# Designing a nanobody against GrpE

The target is the nucleotide exchange factor GrpE from Mycoplasmopsis.

Target sequence: MGFNIVSKQFENLLEENGVQLIRPELNTEFNPEFQEAIDFKEDSESHNKVLKVVRLGFSLNGRVVVPASVILSKKISN

Starting nanobody, numbered sequentially along the chain: DVQLVESGGGLVQPGGSLRLSCAASESFVSRHSMAWYRQGPGEQRELVAVIFRLGGLSYADSVKGRFTISRDNAKNMVYLLMSNLRPEDTAVYYCNRFGGTPWGQGTQVTVSS

Here is the predicted structure of the unmutated complex.
């Protein structure tokens, strides 16, 4: 009994009903159309990149209903 | 649809202070990271300050140490306390969730001697 099998069945059911999950990739640019930044962390290398996905989002029939919640990098400037 | 109403702008002398207010629909402020933006004459709209949902604060370099963003979740209000105002702070100020659209009417701040 594998967790991945149950998760895929659930995701397939969501897609069959017009629901698509929003799964930001780490270290990509913040995209406020699909994401909401809920906090930031200082980082020596990057700025405004997705450091952590706290909650997945979803869209229904092509319209974002809940944006993904992310934590963004904020480069230490001084 | 959410409604955001900015207020508290006005004419002020250099060195003066103003507090801007942003009233939002019920629960909107507690559910989102909130931001103030501004747009000066002939300029693009710029981010001024952010209060993140989890409490982090971020400010544009041009306003650090002079402006303070805050919120009152119970009243669905966001505030921008502006002190030591300069002529270059003259702009229409807008409130929204961080990264959000569309924009409201804004509130005009004019700093002139």
């Amino acid at each position: 009994m594998g967790f991945n099998i149950v998760s895929k069945q659930f995701e397939n059911l969501l897609e069959e009903n017009g629901v698509q999950l929003i799964r930001p990739e780490l270290n990509t640019e913040f995209n406020p159309e699909f994401q909401e930044a809920i906090d930031f962390k200082e980082d020596s290398e990057s700025h405004n990149k997705v450091l952590k996905v706290v909650r997945l989002g979803f869209s229904l029939n092509g319209r974002v209903v809940v944006p993904a919640s992310v934590i963004l990098s904020k480069k230490i400037s001084n | 649809d959410v409604q955001l109403v900015e207020s508290g702008g006005g004419l002020v002398q250099p060195g003066g202070s103003l507090r801007l207010s942003c009233a939002a629909s019920e629960s909107f402020v507690s559910r989102h990271s909130m931001a103030w933006y501004r747009q000066g004459p002939g300029e693009q709209r710029e981010l001024v300050a952010v209060i993140f949902r989890l409490g982090g604060l971020s400010y544009a370099d041009s306003v650090k140490g002079r402006f303070t963003i805050s919120r009152d979740n119970a009243k669905n209000m966001v505030y921008l306390l502006m002190s030591n105002l300069r002529p270059e702070d003259t702009a229409v100020y807008y409130c929204n969730r961080f990264g959000g659209t569309p924009w409201g009417q804004g509130t005009q701040v004019t700093v002139s001697s």

All structures here are computed, and every outcome comes from comparing predicted interfaces rather than from measurement.

## The CDR2 and CDR3 loops

Q: The starting nanobody is our baseline. It has no reliable pose, so no contacts can be assigned to its CDR2 residue Phe52. Would F52V make predicted binding worse or better?

A: Worse. The mutant has no reliable pose either, so contacts cannot explain the drop. Phe52 stays.

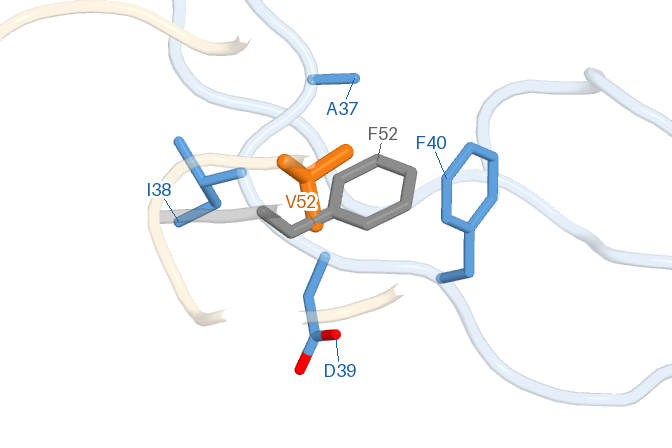
F52V with target Ala37, Ile38, Asp39 and Phe40, showing the old side chain in gray, the new one in orange and target residues in blue. Here and below, any dashes link polar atoms that lie close in one sampled model; the text counts only contacts that most of the models share.

Q: Binder Tyr59, also in CDR2, likewise has no known partners. Does Y59S improve modelled binding, or is it a liability?

A: Neither. The model still cannot place the nanobody with confidence, and the baseline is unchanged.

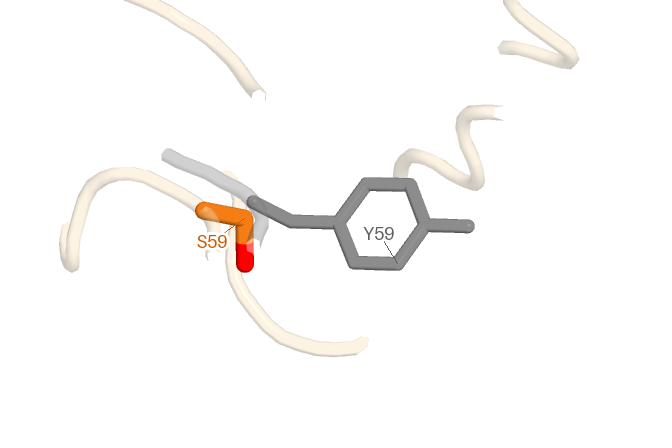
Y59S, with no target residue near enough to be drawn.

Q: R53I/F98Y changes CDR2 and CDR3 together, again with no dependable contacts beforehand. In predicted binding, is this mutant an improvement or a regression?

A: A large improvement, and a confident pose appears. Binder Ile53 packs against target Glu36 and Ile38. Binder Tyr98 rests on target Phe30 and Ala37 and hydrogen-bonds to Asn48. Isoleucine plausibly suits its greasy neighbor Ile38, while tyrosine adds a polar tip to an aromatic ring, but this mutant cannot divide the credit. Both substitutions enter the baseline.

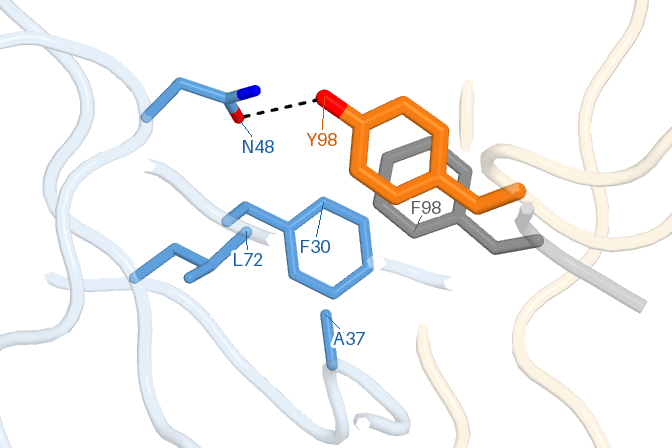
F98Y with target Phe30, Ala37, Asn48 and Leu72.

Q: Binder Gly56 in CDR2 only grazes target Asp39 and Phe40. Is G56S expected to make the nanobody stick better?

A: Yes, predicted binding improves. Ser56 hydrogen-bonds to Asp39 and packs against Phe40. A small hydroxyl side chain seems to fill the gap while giving the acid a partner. Ser56 is carried forward.

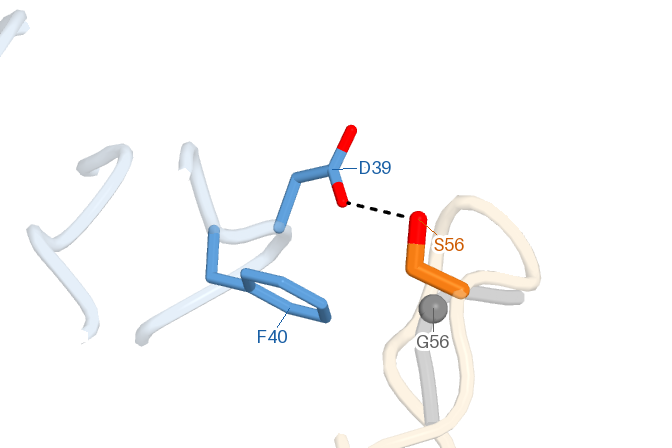
G56S with target Asp39 and Phe40.

Q: Binder Gly99 in CDR3 makes only glancing contact with target Pro32. Hypothetically, would G99Y weaken or strengthen binding?

A: The model says it weakens it. Tyr99 packs against target Phe30 and Pro32 and hydrogen-bonds to Asn48, but there are costs elsewhere. Binder Arg97 loses its salt bridge to target Glu36 and its hydrogen bond to the Pro32 backbone, and binder Ile53 comes off Glu36. The added bulk probably displaces contacts worth more than those it makes. Gly99 stays.

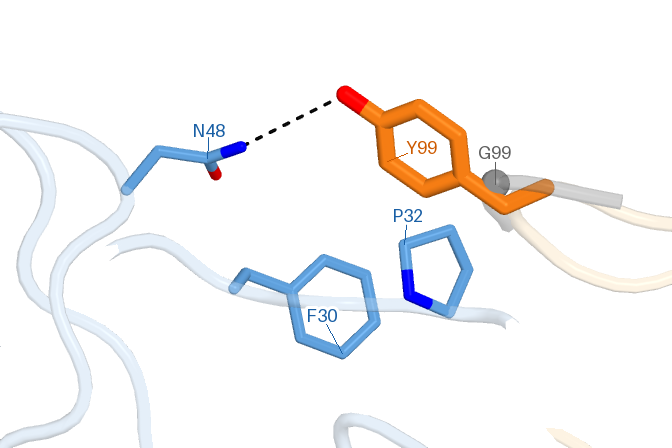
G99Y with target Phe30, Pro32 and Asn48.

Q: In the present pose, binder Tyr59 just brushes target Lys74. Is Y59G a help or a liability for predicted binding?

A: Neither. Gly59 brushes Lys74 too. Binder Lys64 no longer sits near the like charge of Lys74, but this brings no evident benefit. With serine also neutral earlier, the side chain at 59 appears to matter little. The baseline keeps Tyr59.

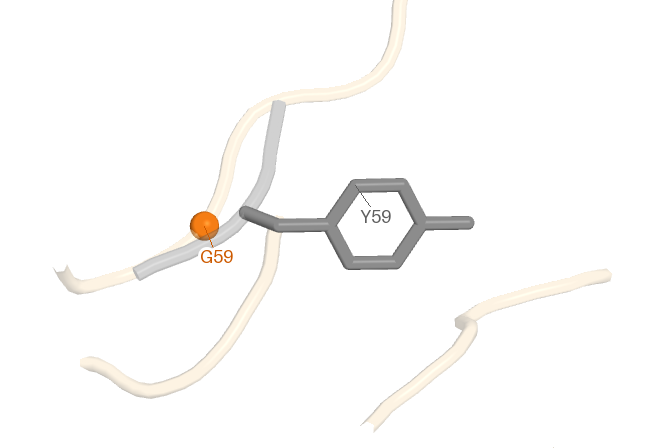
Y59G, with no target residue within drawing range.

## CDR1, CDR2 and the target strand around Glu36

Q: Binder Arg31 in CDR1 lightly touches target Glu36, while binder Ser56 bonds to target Asp39 and packs against Phe40. Is R31S/S56L a modelled improvement or a regression from the baseline?

A: A large regression, with the confident pose gone. Leucine cannot hydrogen-bond to Asp39, and losing arginine removes a positive charge near Glu36. Either could be responsible, and neither is tested alone. Both are dropped.

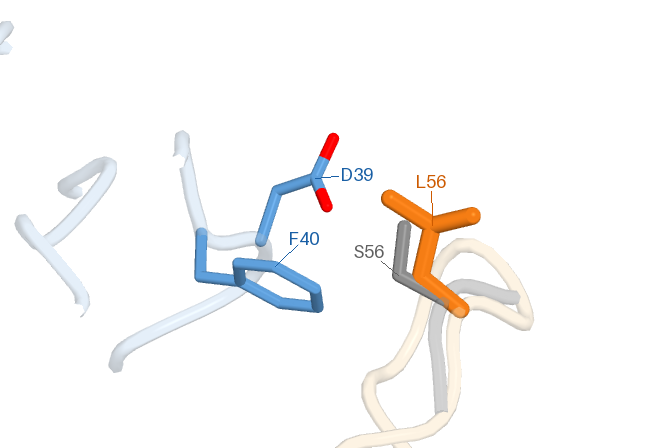
S56L with target Asp39 and Phe40.

Q: Binder His32 in CDR1 packs against target Glu36 and hydrogen-bonds to it. Does H32Y give a tighter predicted grip?

A: No, it makes predicted binding worse. Tyr32 keeps the packing but loses the hydrogen bond. The compact histidine ring likely holds a donor where the glutamate can reach it, whereas tyrosine's hydroxyl sits farther out. His32 stays.

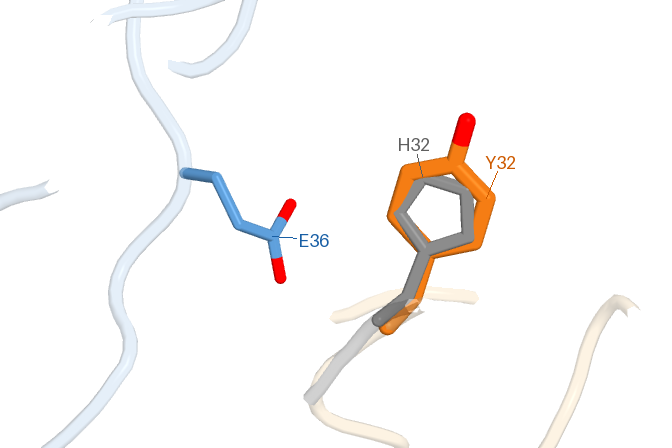
H32Y with target Glu36.

Q: Binder Ile53 packs against target Glu36 and Ile38, and its backbone hydrogen-bonds to that of Ile38. Would I53R, restoring the starting residue, make computed binding worse or better?

A: Much worse. Arg53 keeps its contacts with Ile38, but loses the packing on Glu36 and lies close to target Arg55. Charge repulsion and a poorer fit are the likely causes. This isolates position 53 and suggests that isoleucine supplied at least part of the gain from R53I/F98Y. Ile53 stays.

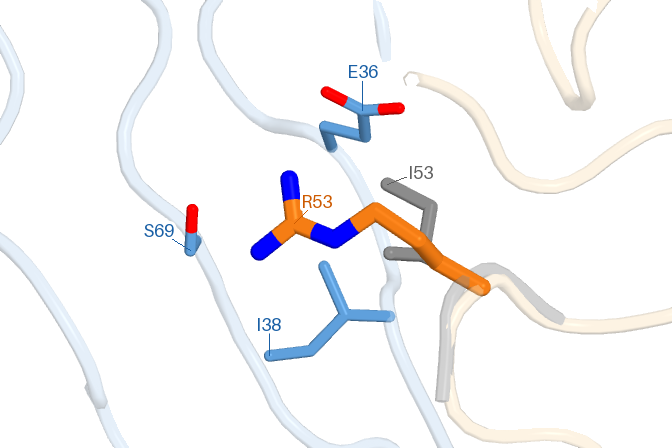
I53R with target Glu36, Ile38 and Ser69.

Q: Binder Ser33 in CDR1 hydrogen-bonds through its backbone to target Glu36, and also bonds to the backbone of target Ala37. Does S33N improve predicted binding, or is it a liability?

A: It is a severe liability, leaving no trustworthy pose. Asparagine can also form hydrogen bonds, but it may be too large to sit so close to the target's backbone. The baseline keeps Ser33.

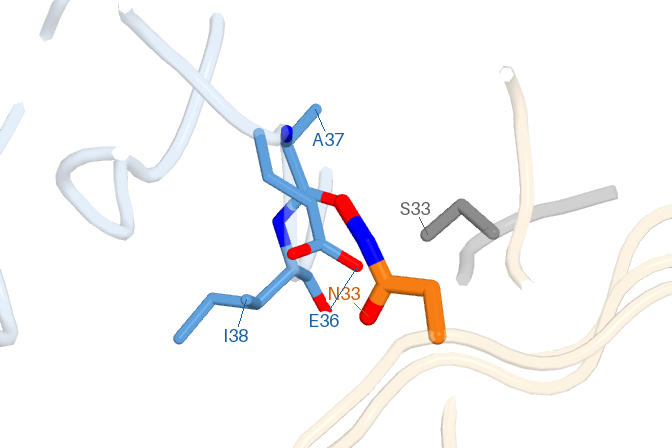
S33N with target Glu36, Ala37 and Ile38.

Q: S33R replaces the same serine, the partner of target Glu36 and Ala37, with a long, positive side chain. Is that a predicted improvement or a regression?

A: A large regression, again without a reliable pose. The nearby acid does not rescue arginine. Both replacements are bigger than serine, which points to a lack of room. Ser33 remains.

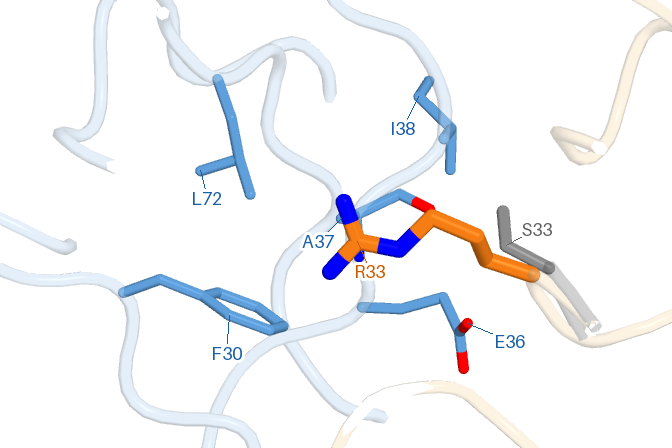
S33R, laid onto the earlier design's pose, with target Phe30, Glu36, Ala37, Ile38 and Leu72.

Q: Binder Leu54 in CDR2 packs against target Ile38 and Asp39 and makes a backbone-to-backbone hydrogen bond with Ile38. Should we expect L54F to stick better?

A: No, predicted binding is far worse. Phe54 keeps the same partners and the backbone bond, so the contacts do not explain the result. A rigid ring may simply fit less well than leucine, which stays.

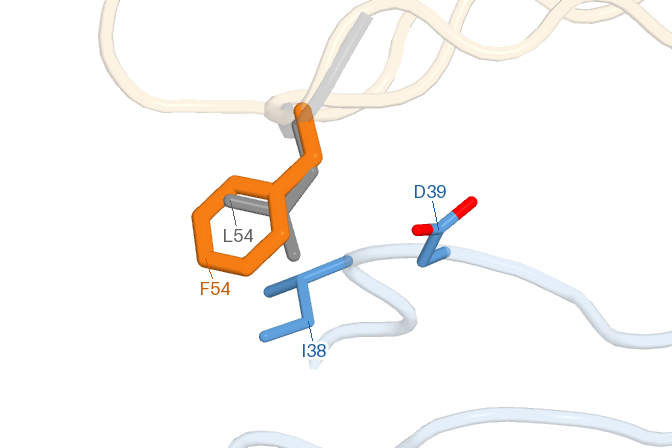
L54F with target Ile38 and Asp39.

## CDR2, CDR3 and the surface from Ile38 to Lys74

Q: Binder Ser58 in CDR2 packs against target Phe40 and hydrogen-bonds to Lys74. Hypothetically, would S58Y make binding worse or better?

A: Better, by prediction. Tyr58 gives up the hydrogen bond and packs against both Phe40 and Lys74, while binder Tyr98 gains a hydrogen bond to that lysine. The broad ring probably covers the target's phenylalanine and lysine stem more fully. Binder Lys64 also ends up away from Lys74, though that brought no gain with Y59G. Tyr58 joins the baseline.

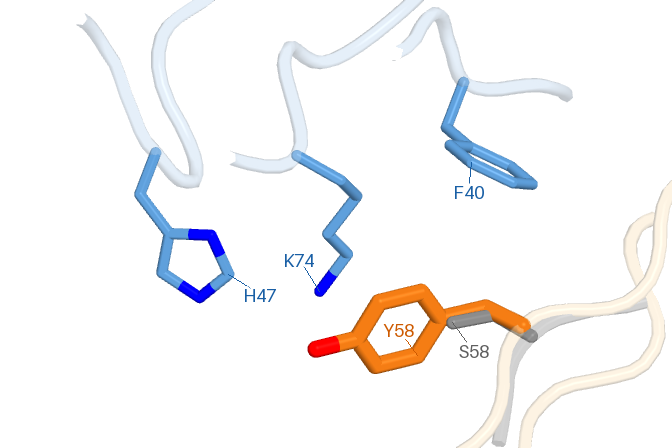
S58Y with target Phe40, His47 and Lys74.

Q: Binder Leu54 still holds target Ile38 and Asp39, and binder Gly99 skims target Pro32. Is L54Y/G99V a computed gain or a liability?

A: A major liability, and the pose shifts. Tyr54 packs against Ile38 and hydrogen-bonds to target Arg55, but loses the backbone bond and the Asp39 contact. Val99 packs against target Phe30 and Asn48. Elsewhere, binder Phe52 leaves target Ala37, Ile53 leaves Glu36, and Ser56 loses its bond to Asp39. Added bulk at either site has already fared poorly, so both may contribute. Neither is kept.

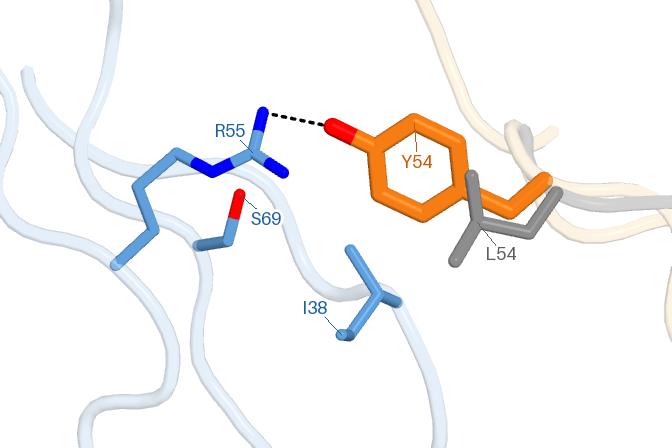
L54Y, with the old binder laid onto the new pose, beside target Ile38, Arg55 and Ser69.

Q: Binder Leu57 in CDR2 has only marginal contact with target Phe40. In modelled binding, is L57E a step forward or back?

A: Neither; it performs on par. Glu57 is just as marginal. Such a sharp change in chemistry with so little effect suggests that the side chain points away from the interface. Leu57 stays.

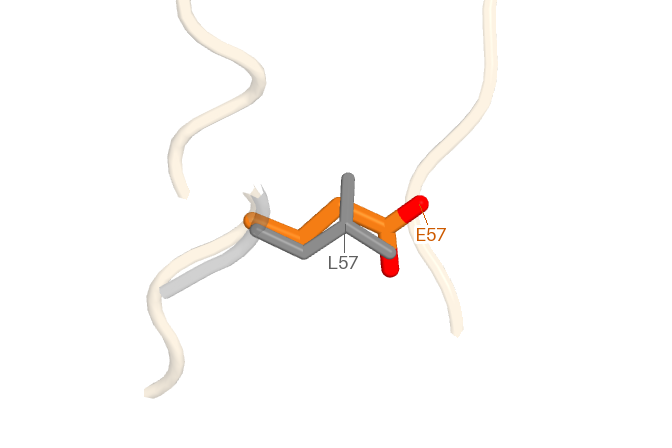
L57E, with no target residue close enough to be shown.

Q: Binder Ile53 packs against target Glu36 and Ile38. Binder Tyr98 lies on target Phe30 and Ala37 and hydrogen-bonds to Asn48 and Lys74. Does I53T/Y98E make the nanobody stick better in the model?

A: No, predicted binding is worse. Thr53 only grazes Ile38. Glu98 forms a salt bridge with Lys74 but loses the ring's packing and the Asn48 bond, while binder Asp61 gains a hydrogen bond to the backbone of target Ser77. The new polar contacts apparently cannot repay the lost packing, though each substitution's share is unknown. The baseline stands.

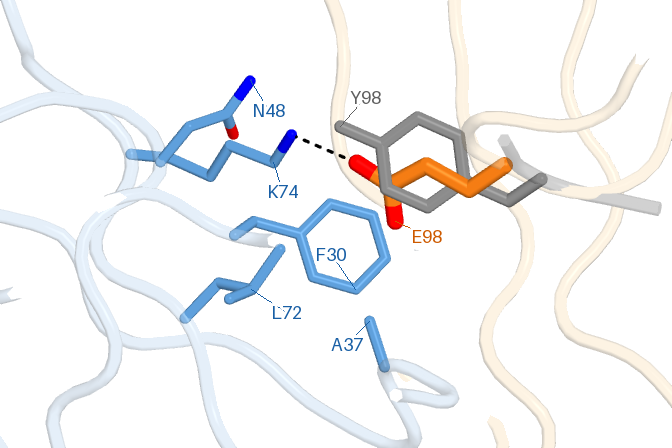
Y98E with target Phe30, Ala37, Asn48, Leu72 and Lys74.

## The assembled interface

The best design is R53I/G56S/S58Y/F98Y. It has a confident interface, and its predicted binding is far better than that of the starting nanobody.

Its sequence: DVQLVESGGGLVQPGGSLRLSCAASESFVSRHSMAWYRQGPGEQRELVAVIFILGSLYYADSVKGRFTISRDNAKNMVYLLMSNLRPEDTAVYYCNRYGGTPWGQGTQVTVSS

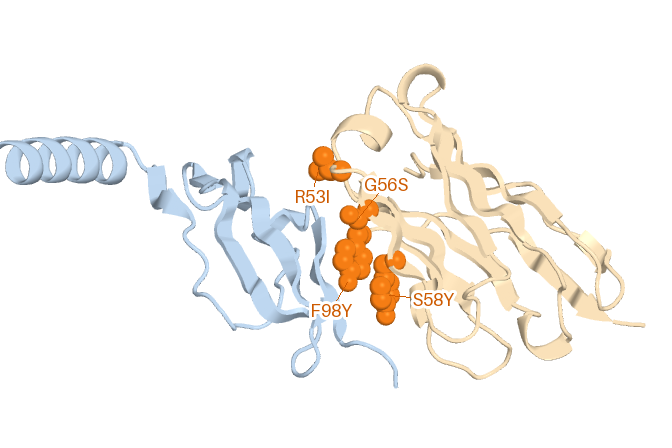
The whole final complex, with the target in pale blue, the binder in pale orange and the side chains that differ from the start as orange spheres.

The predictions favor a binder that follows the target from Gln35 to Phe40. Target Glu36 is best served by close polar partners: binder His32, the backbone of a small Ser33, and a salt bridge from Arg97, which also bonds to the backbone of target Pro32 and Gln35. Around target Ile38, the favored side chains are nonpolar: binder Phe52 along the strand, with aliphatic Ile53 and Leu54 beside it. Target Asp39 suits the small hydroxyl of binder Ser56.

Tyrosines suit the flanks, with binder Tyr58 on target Phe40 and Lys74, and binder Tyr98 on Phe30 and Ala37 while bonding to Asn48 and Lys74. Binder framework residue Asp61 adds a hydrogen bond to target Ser77, and binder positions 57 and 59 appear tolerant.

The predictions argue against enlarging binder positions 33 and 99, putting an aromatic ring at 54, shrinking Phe52, or placing a positive charge at 53 near target Arg55. They also disfavor a new hydrogen bond or salt bridge when it comes at the cost of established packing along the strand.